# Computed redesign of a minibinder against the ATP synthase epsilon chain

## The target surface and the starting design

The binder covered a composite surface on the ATP synthase epsilon chain, a small regulatory subunit of the enzyme that makes ATP. One part of that surface is a face of β-strands, rich in nonpolar and aromatic side chains with a few charged ones among them. The other part is helical and strongly basic, studded with arginine and lysine. The structures and binding effects below all came from a predictive model and are best read as reasonable guesses, since nothing was measured.

Target sequence: MAKIHCRIITPQKLYREFDSDILTIETTEGQRGILPNHMPLVASLVIGKLSSVLDGEREEYAITGGLFYFRENKAEILVDAIESKEEIDLARAEQAKNRAEERIQHKREDIDLRRAEVALKKALNRIRVSKL

Starting binder sequence, 93 residues: DDEDLFDDDGEDSVGNPDTEVGRRYQKAKLDFFKEVLARFEKGETIEEIEKVMKEKYEEFKKEFPNGKNLAKRLLKMLAPLLKEESEDRAAAQ

Here is the predicted structure of the unmutated complex.
């Protein structure tokens, strides 16, 4: 039975390598399901989730964006930062959310506001994934 | 756990494609990646590709002055992959 061979890579290390029956990714053009023998694909990943299913077992990850490259049943998932559902510390994610909200409330410059909004989006994503 | 893993990388609205800046950044990032892959498929060496990425990053900084080291991050992730692929192709000869 065909599987997707997956590698999740950060600038620091190979985070994980595993097989998958299906990957679900969130791209700039929307959510995509990737099955074995899917045509070659290059896509930009947003702040969101990555999920994989292998033999009925689902794994969920929070990512901060990245790039997705698929060909020949190999998926290379290049992300700046990643946590699995199990790795997420909900209390810390909520603290990051609160810090971002305070930055938004107290910032006066457009650049600082945009950075705080991105930080909030990252924190909300971690909270969402931790609860799946 | 270090906040740096999920810290702001200095890019305006980078994770939100509904903003103009975010859309431009995501497109530029994807275009960098596609160009690296295309050059690799044409037979350029990792060193030649690194030089192109460095030049493109200088242009990128002009448009996204608050952006972080996009080319450096991409290179750290891509160079081992491309080296492995190059070695695999040589072994298949």
């Amino acid at each position: 039975m065909a599987k997707i061979h997956c590698r999740i890579i950060t600038p620091q290390k190979l985070y994980r390598e595993f097989d998958s029956d299906i990957l679900t990714i969130e791209t700039t053009e929307g959510q995509r399901g990737i099955l074995p023998n899917h045509m070659p694909l290059v896509a930009s990943l947003v702040i969101g989730k990555l999920s994989s299913v292998l033999d009925g077992e689902r794994e969920e990850y929070a990512i901060t964006g990245g790039l997705f490259y698929f060909r020949e049943n190999k998926a290379e998932i290049l992300v700046d930062a990643i946590e699995s559902k199990e790795e997420i510390d909900l209390a810390r994610a909520e603290q990051a959310k609160n810090r971002a909200e305070e930055r938004i409330q107290h910032k006066r410059e457009d650049i600082d506001l945009r950075r705080a909004e991105v930080a909030l989006k990252k924190a909300l994503n971690r909270i969402r994934v931790s609860k799946l | 756990d270090d906040e740096d893993l999920f810290d702001d990388d200095g890019e305006d609205s980078v994770g939100n494609p509904d903003t103009e800046v975010g859309r431009r950044y995501q497109k530029a990032k994807l275009d960098f990646f596609k160009e690296v892959l295309a050059r690799f498929e044409k037979g350029e060496t990792i060193e030649e590709i690194e030089k192109v990425m460095k030049e493109k990053y200088e242009e990128f900084k002009k448009e996204f002055p608050n952006g972080k080291n996009l080319a450096k991050r991409l290179l750290k992730m891509l160079a081992p992959l491309l080296k492995e692929e190059s070695e695999d192709r040589a072994a298949a000869q």

On the target, the strand face includes Ile9, Val42, Ala43, Leu67, Tyr69 and Leu78, with Pro11 and Asp80 in nearby loops. The basic helices contribute Arg92, Arg99, Arg103, Arg114, Arg115, Lys121, Lys122 and Arg126.

The starting binder had a long acidic N-terminal loop followed by three helices. Its first helix lay on the strand face through Leu30, Phe33 and Leu37. Its third helix, carrying Arg73, Met77 and Leu81, met the strand face near Ile9, Pro11 and Leu78. The loop ran toward the basic helices. In each round, mutations were made in the running best, which changed only when a variant was predicted to be better.

## Round 1: L30K

This mutation replaced Leu30, in the binder's first helix, with lysine. The leucine had packed against target Val42 and Ala43.

What L30K did, basically, was reduce predicted binding, and by a large margin, so the starting design remained the running best. The model gave no reliable placement for Lys30, so its new contacts are unknown. A likely reason is that a charged side chain is poorly suited to a spot lined by valine and alanine.

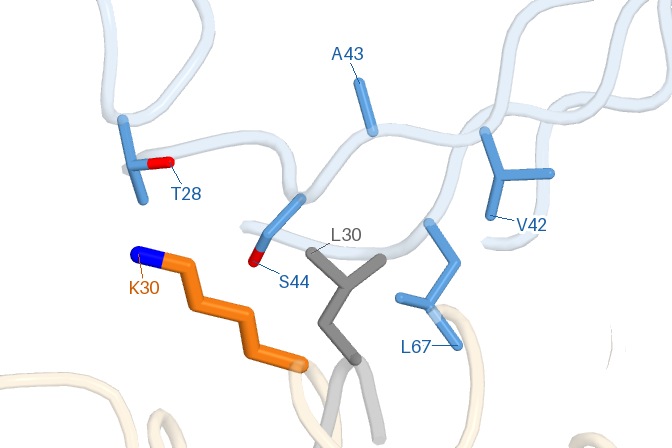
L30K laid onto the earlier design's pose, with the old side chain in gray, the new one in orange and target residues Val42, Ala43 and Leu67 among those in blue. Dashes in these pictures mark polar contacts in a single prediction; the text goes by what most predictions agree on, which may be fewer bonds.

## Round 2: K29F and M77L

Two mutations were made together. Lys29, in the first helix, had lain against target Leu67. Met77, in the third helix, had packed on Ile9, Thr10, Pro11 and Leu78 of the target.

With K29F and M77L, the binder likely ranked far below the running best, which was kept. Neither new side chain could be placed reliably. Both replacements are nonpolar, so lost hydrophobic character is not an obvious explanation, and the pair does not show which mutation did the harm.

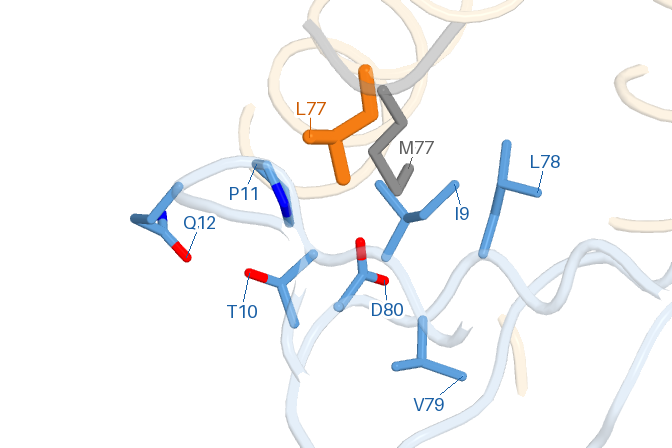
M77L laid onto the earlier design's pose, near target Ile9, Thr10, Pro11 and Leu78.

## Round 3: N66D

Asn66 sat in the loop before the binder's third helix. It packed on target Ile111 and hydrogen-bonded to Arg115.

Applied to this binder, N66D was predicted to be strongly beneficial for binding the target, and it became the new running best. Asp66 kept the contact with Ile111 and formed a salt bridge with Arg115. Elsewhere, the binder's Asp18 now paired with Lys121 and its Asp88 with Arg7, although Asp88 also came near the like-charged Glu76. The probable reason is charge: aspartate carries a full negative charge to a basic part of the target, where asparagine is neutral.

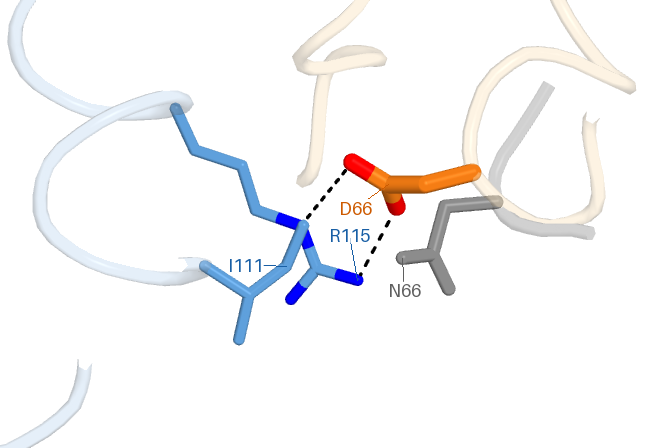
N66D beside target residues Ile111 and Arg115.

## Round 4: D7E and S13A

Both mutations fell in the binder's N-terminal loop. Asp7 formed salt bridges with target Arg92 and Arg126, and its backbone hydrogen-bonded to Arg99. Ser13 packed on Arg114.

Per the model, D7E and S13A together probably lowered affinity for the target, and the running best stayed in place. Glu7 kept a salt bridge only with Arg99, while Ala13 touched Arg114 and Arg115. The binder's Leu5 also lost its contact with Ala81. Glutamate's extra length may have disturbed the charge pairing, but the two mutations were not separated here.

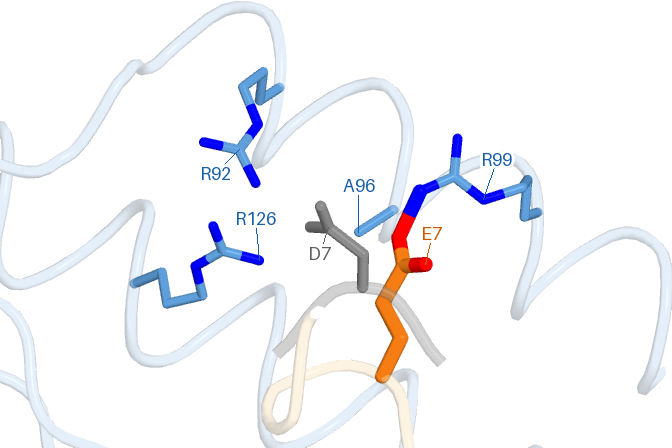
D7E among target residues Arg92, Ala96, Arg99 and Arg126.

## Round 5: M77A

Met77 was mutated again, this time alone and to alanine. In the running best it packed on target Ile9, Thr10, Pro11, Leu78 and Val79.

What M77A did, basically, was reduce predicted binding by a large margin, and the running best was unchanged. Ala77 made only marginal contact with Ile9, Thr10 and Pro11, and lost Leu78 and Val79. Salt bridges from the binder's Asp7 to Arg126 and from Asp18 to Lys121 also disappeared. The likely cause is size, since alanine is too short to fill the space methionine had occupied.

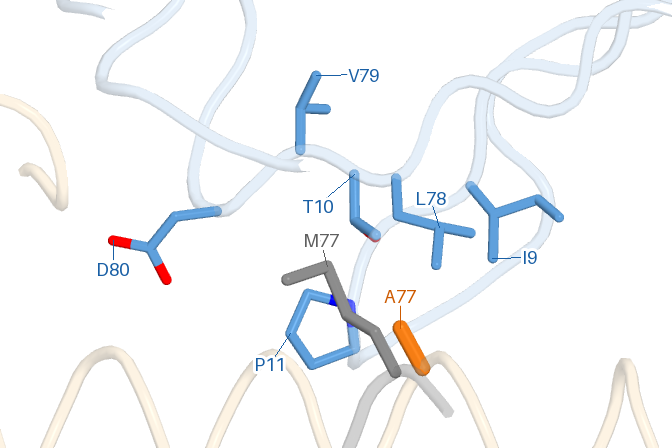
M77A near target residues Ile9, Thr10, Pro11, Leu78 and Val79.

## Round 6: S13V

Ser13, in the N-terminal loop, was mutated to valine. The serine packed on target Arg114.

With S13V, the binder likely ranked below the running best, which was retained. Val13 touched both Arg114 and Arg115, so local contact did not shrink. However, the binder's Asp66 lost Ile111, and its Asp88 lost a salt bridge with Lys74. A bulkier nonpolar side chain may simply suit this arginine-rich spot poorly.

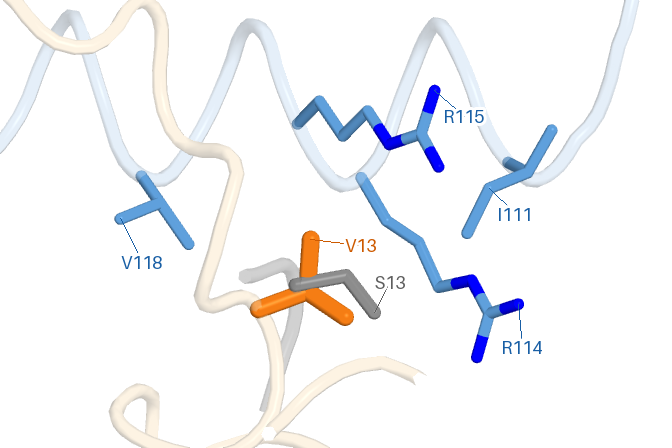
S13V near target residues Ile111, Arg114, Arg115 and Val118.

## Round 7: P80I

Pro80 lay in the binder's third helix, one turn beyond Met77, and had no steady contact with the target. The mutation put isoleucine there.

Applied to this binder, P80I was predicted to be beneficial for binding the target, and it was carried forward as the new running best. Ile80 packed on target Ile9 and Lys13. Among other shifts, the binder's Glu85 gained a salt bridge with Arg7, while Asp66 lost its packing on Ile111. The likely gain is added nonpolar contact, chiefly with Ile9.

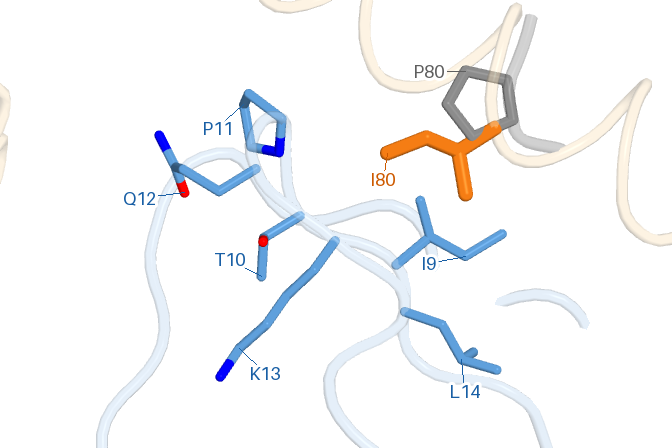
P80I near target residues Ile9, Pro11 and Lys13.

## Round 8: L5A and M77E

Leu5, in the N-terminal loop, packed on target Asp80 and Ala81, and its backbone hydrogen-bonded to Lys122. Met77 packed on Ile9, Thr10, Pro11, Leu78, Val79 and Asp80. They were mutated together to alanine and glutamate.

Per the model, L5A and M77E probably did not alter affinity for the target, and the running best stood. Ala5 kept only slight contact with the target. Glu77 still packed on Ile9, Thr10, Pro11 and Leu78, though it now sat near the like-charged Asp80. Glutamate is long enough to preserve much of methionine's contact, which may explain why this pair did not repeat the loss seen with alanine at position 77.

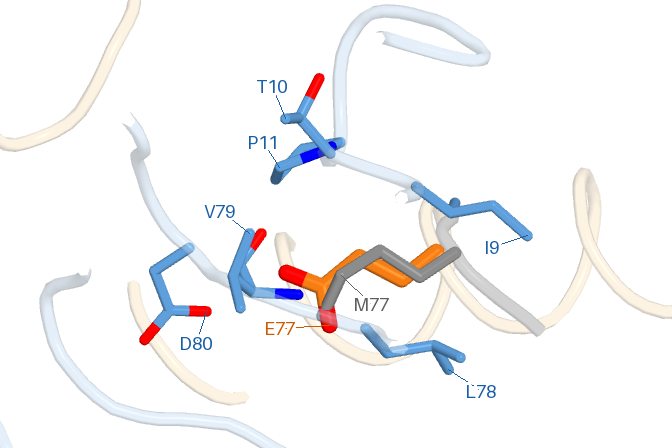
M77E near target residues Ile9, Pro11, Leu78 and Asp80.

## Round 9: Y57K

Tyr57 sat in the binder's second helix and made no steady contact with the target. It was mutated to lysine.

What Y57K did, basically, was leave predicted binding as it was, and the running best did not change. Lys57 made no steady contact either. The one change noted, a salt bridge between the binder's Asp88 and target Lys74, lay elsewhere. The result fits a position that does not take part in the interface.

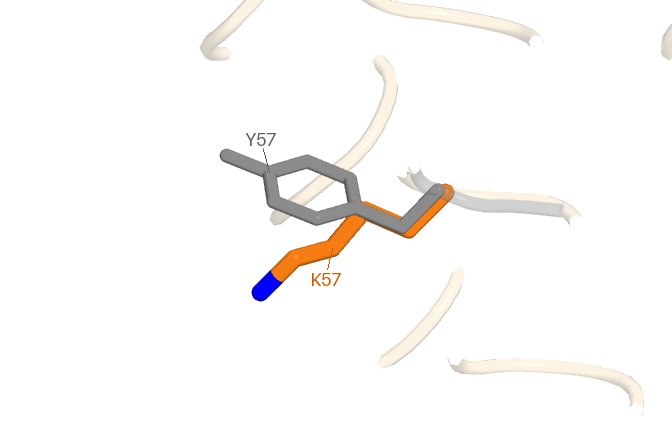
Y57K in the binder's second helix, with no target residue close enough to be drawn.

## Round 10: F33Y

Phe33, in the first helix, packed on target Val42, Leu67 and Tyr69. Its mutation to tyrosine added a hydroxyl group to the ring.

With F33Y, the binder likely ranked below the running best, which was kept. Tyr33 held all three contacts and added Leu78, so the contacts alone do not account for the drop. One possible reason is that the polar hydroxyl was unwelcome in largely nonpolar surroundings.

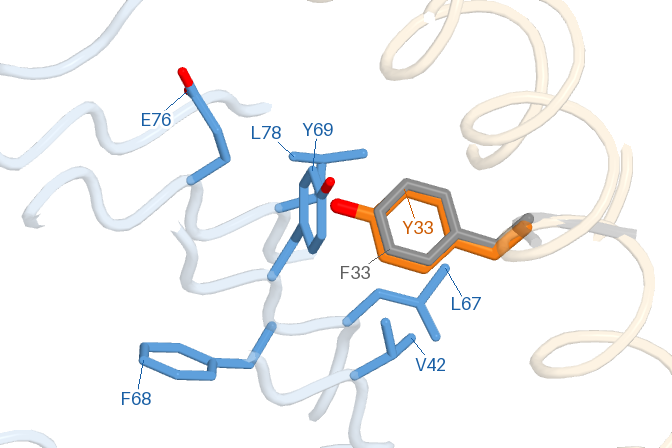
F33Y near target residues Val42, Leu67, Tyr69 and Leu78.

## Round 11: E41A

Glu41, toward the end of the first helix, formed a salt bridge with target Arg71. Alanine took its place.

Applied to this binder, E41A was predicted to be neutral for binding the target, and the running best was retained. Ala41 had no steady contact. Elsewhere, the binder's Asp66 regained Ile111 and Arg115, while Asp12 lost its salt bridge with Lys122. The Arg71 pairing may have contributed little, or these shifts may have offset its loss.

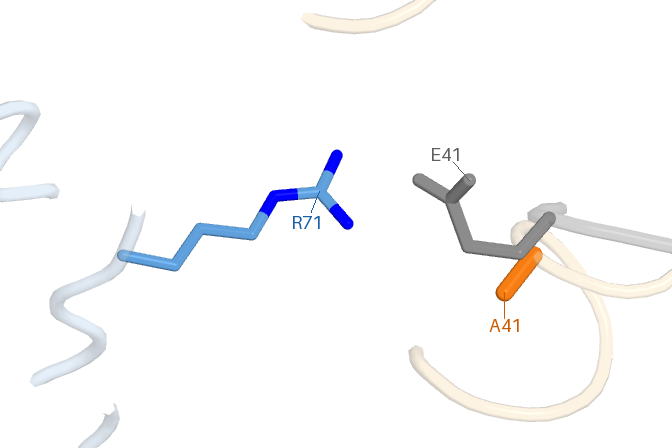
E41A beside target residue Arg71.

## Round 12: D4Q

Asp4, near the start of the N-terminal loop, formed a salt bridge with target Arg92. It was mutated to glutamine, which is uncharged.

Per the model, D4Q probably did not alter affinity for the target, so the running best held. Gln4 made no steady contact, and salt bridges from the binder's Asp8 and Asp12 to Lys122 were also lost. In exchange, Asp66 paired with Arg115 and Asn16 hydrogen-bonded to Glu117. In so acidic a loop, one charge may be dispensable.

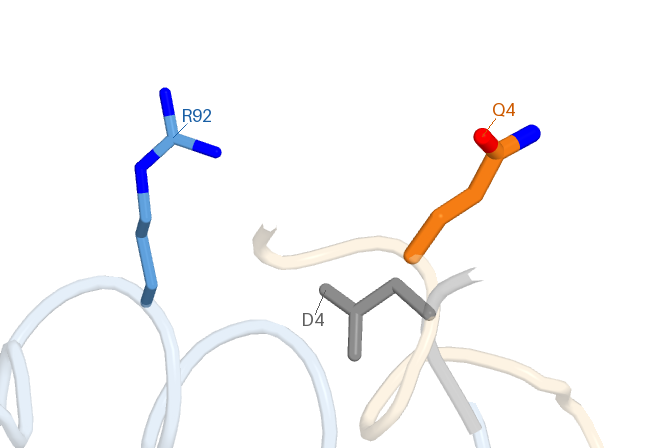
D4Q beside target residue Arg92.

## Round 13: R73E and I80V

Both positions were in the third helix. Arg73 packed on target Pro11, and Ile80 on Ile9 and Lys13. The mutations reversed the charge at the first and shortened the side chain at the second.

What R73E and I80V did together, basically, was leave predicted binding as it was, and neither was adopted. Glu73 still packed on Pro11 but came near the like-charged Asp80. Val80 kept Ile9 and lost Lys13. The retained nonpolar contacts may have been enough, though opposing effects cannot be excluded.

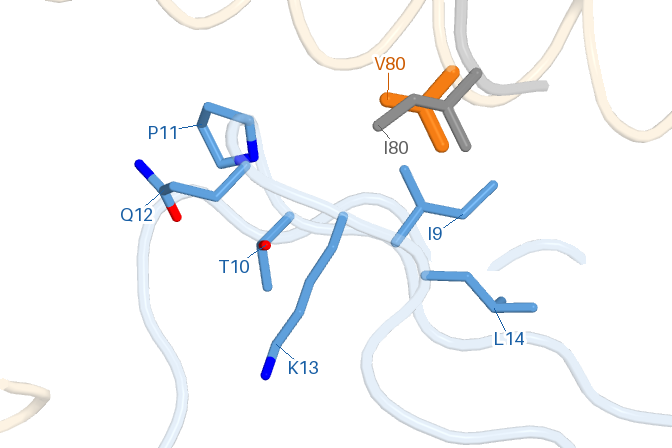
I80V near target residues Ile9, Pro11 and Lys13.

## Round 14: D88E

Asp88, near the end of the third helix, formed a salt bridge with target Arg7. Glutamate kept the charge and lengthened the side chain.

With D88E, the binder likely ranked alongside the running best, which was not replaced. Glu88 paired with both Arg7 and Lys74. The binder's Arg89, however, came near the like-charged Arg71. Keeping the negative charge probably preserved what mattered here.

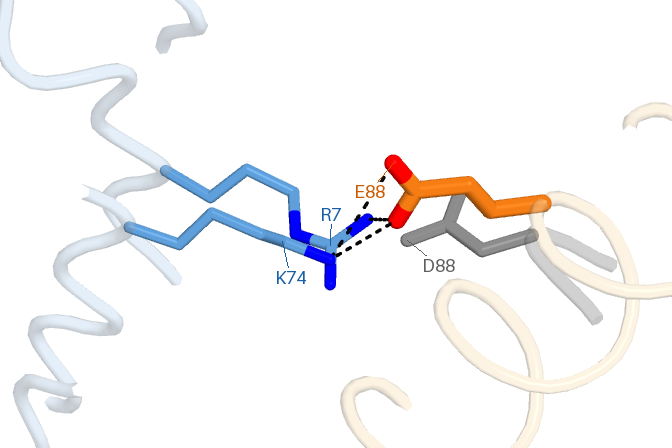
D88E near target residues Arg7 and Lys74.

## Round 15: L30H

Position 30 was revisited, with histidine replacing the leucine that packed on target Val42 and Ala43.

Applied to this binder, L30H was predicted to be neutral for binding the target, and the running best remained. His30 kept both contacts and added a hydrogen bond to Ser44, while the binder's Asn16 lost its hydrogen bond to Lys121. Histidine, usually uncharged near neutral pH, may be easier to accommodate here than lysine.

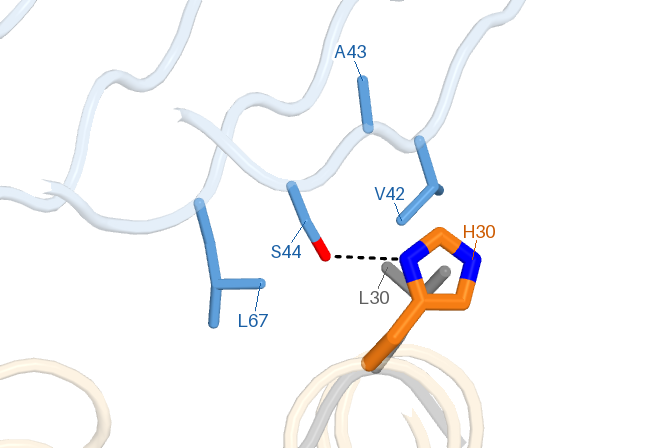
L30H near target residues Val42, Ala43, Ser44 and Leu67.

## Round 16: D12F and N16L

Two polar residues of the N-terminal loop became nonpolar. Asp12 formed a salt bridge with target Lys122. Asn16 packed on Val118 and hydrogen-bonded to Lys121.

Per the model, D12F and N16L probably did not alter affinity for the target, and the running best was kept. Phe12 made no steady contact, and Leu16 kept only Val118. New salt bridges joined the binder's Glu3 to Arg92 and its Asp88 to Lys74. These may have compensated for the lost polar contacts.

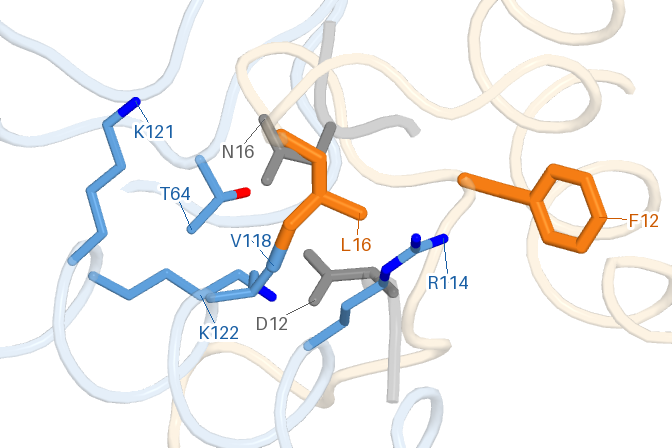
N16L and D12F near target residues Val118, Lys121 and Lys122.

## Round 17: S13A and L70R

Ser13 packed on target Arg114, Arg115 and Val118. Leu70, in the third helix, only grazed Asp80. The two were mutated together, to alanine and arginine.

What S13A and L70R did, basically, was boost predicted binding, and the pair became the new running best. Ala13 kept just a slight contact with Arg115, and Arg70 touched Asp80 no more than leucine had. The binder's Asn16 now hydrogen-bonded to Glu117 and to the backbone of Arg114, but Asp12 lost Lys122. The contacts do not clearly explain the gain, and neither mutation can be credited alone.

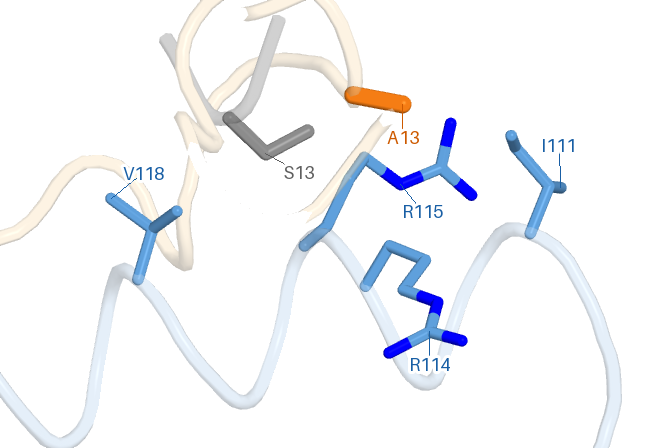
S13A near target residues Arg114, Arg115 and Val118.

## Round 18: L30F

Leu30 was mutated once more, now to phenylalanine. In the current running best it packed on target Ala43 alone.

With L30F, the binder likely ranked alongside the running best, which was unchanged. Phe30 packed on both Val42 and Ala43. Meanwhile, the binder's Leu5 lost Ala81, Asp9 lost a salt bridge with Arg103, and Arg73 lost its packing on Asp80. The larger nonpolar ring suited the site, but its extra contact may have been offset elsewhere.

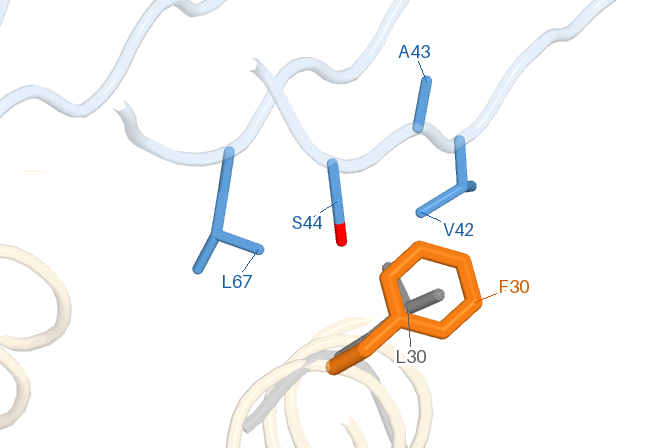
L30F near target residues Val42, Ala43 and Leu67.

## Round 19: D2E

Asp2, at the very start of the binder, barely reached target Gln12. It was mutated to glutamate.

Applied to this binder, D2E was predicted to be neutral for binding the target, and it was not adopted. The longer Glu2 did pack on Gln12. That contact, at the chain's edge and with an uncharged partner, was probably worth little.

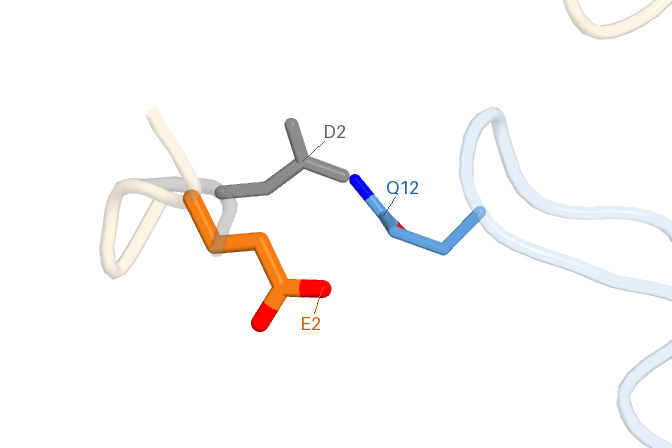
D2E beside target residue Gln12.

## The overall best design

The best design was the one reached in round 17. It carried N66D, P80I, S13A and L70R, and was predicted to bind far better than the starting design.

Final binder sequence: DDEDLFDDDGEDAVGNPDTEVGRRYQKAKLDFFKEVLARFEKGETIEEIEKVMKEKYEEFKKEFPDGKNRAKRLLKMLAILLKEESEDRAAAQ

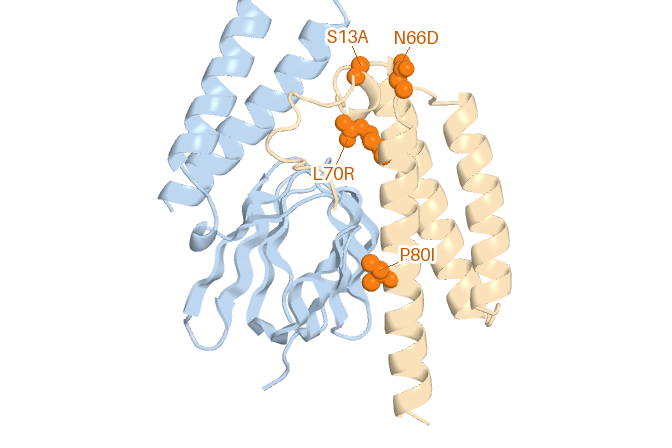
The whole final complex, with the target in pale blue, the binder in pale orange and the side chains that differ from the start as orange spheres.

## What this target wants from a binder

Against the strand face, the predictions favor nonpolar side chains that fill space. Phe33 of the binder lies on target Val42, Leu67 and Tyr69, and even an added hydroxyl was predicted to cost something. Position 30, facing Val42 and Ala43, is more tolerant: leucine, phenylalanine and histidine ranked about equally, while lysine was much worse.

On the third helix, position 77 needs reach across Ile9, Pro11 and Leu78. Alanine there was predicted to be very costly. Glutamate was tolerated alongside L5A, so length may matter more than strict hydrophobicity, and leucine was never tested alone. At position 80, a branched nonpolar residue touching Ile9 is favored over proline.

Against the basic helices, the predictions favor acidic side chains. N66D gave a large predicted gain beside Arg115, although that salt bridge was not a constant feature of later models. Single losses, as in D4Q and E41A, were neutral, which suggests that the acidic contacts back one another up. At position 13, valine was unfavorable, and alanine appeared in one worse pair and one better pair, so its own effect remains open.

The predictions therefore advise against placing lysine opposite Val42 and Ala43, trimming position 77 to alanine, or adding polarity at position 33. Changes away from the interface, such as Y57K, offer little to gain.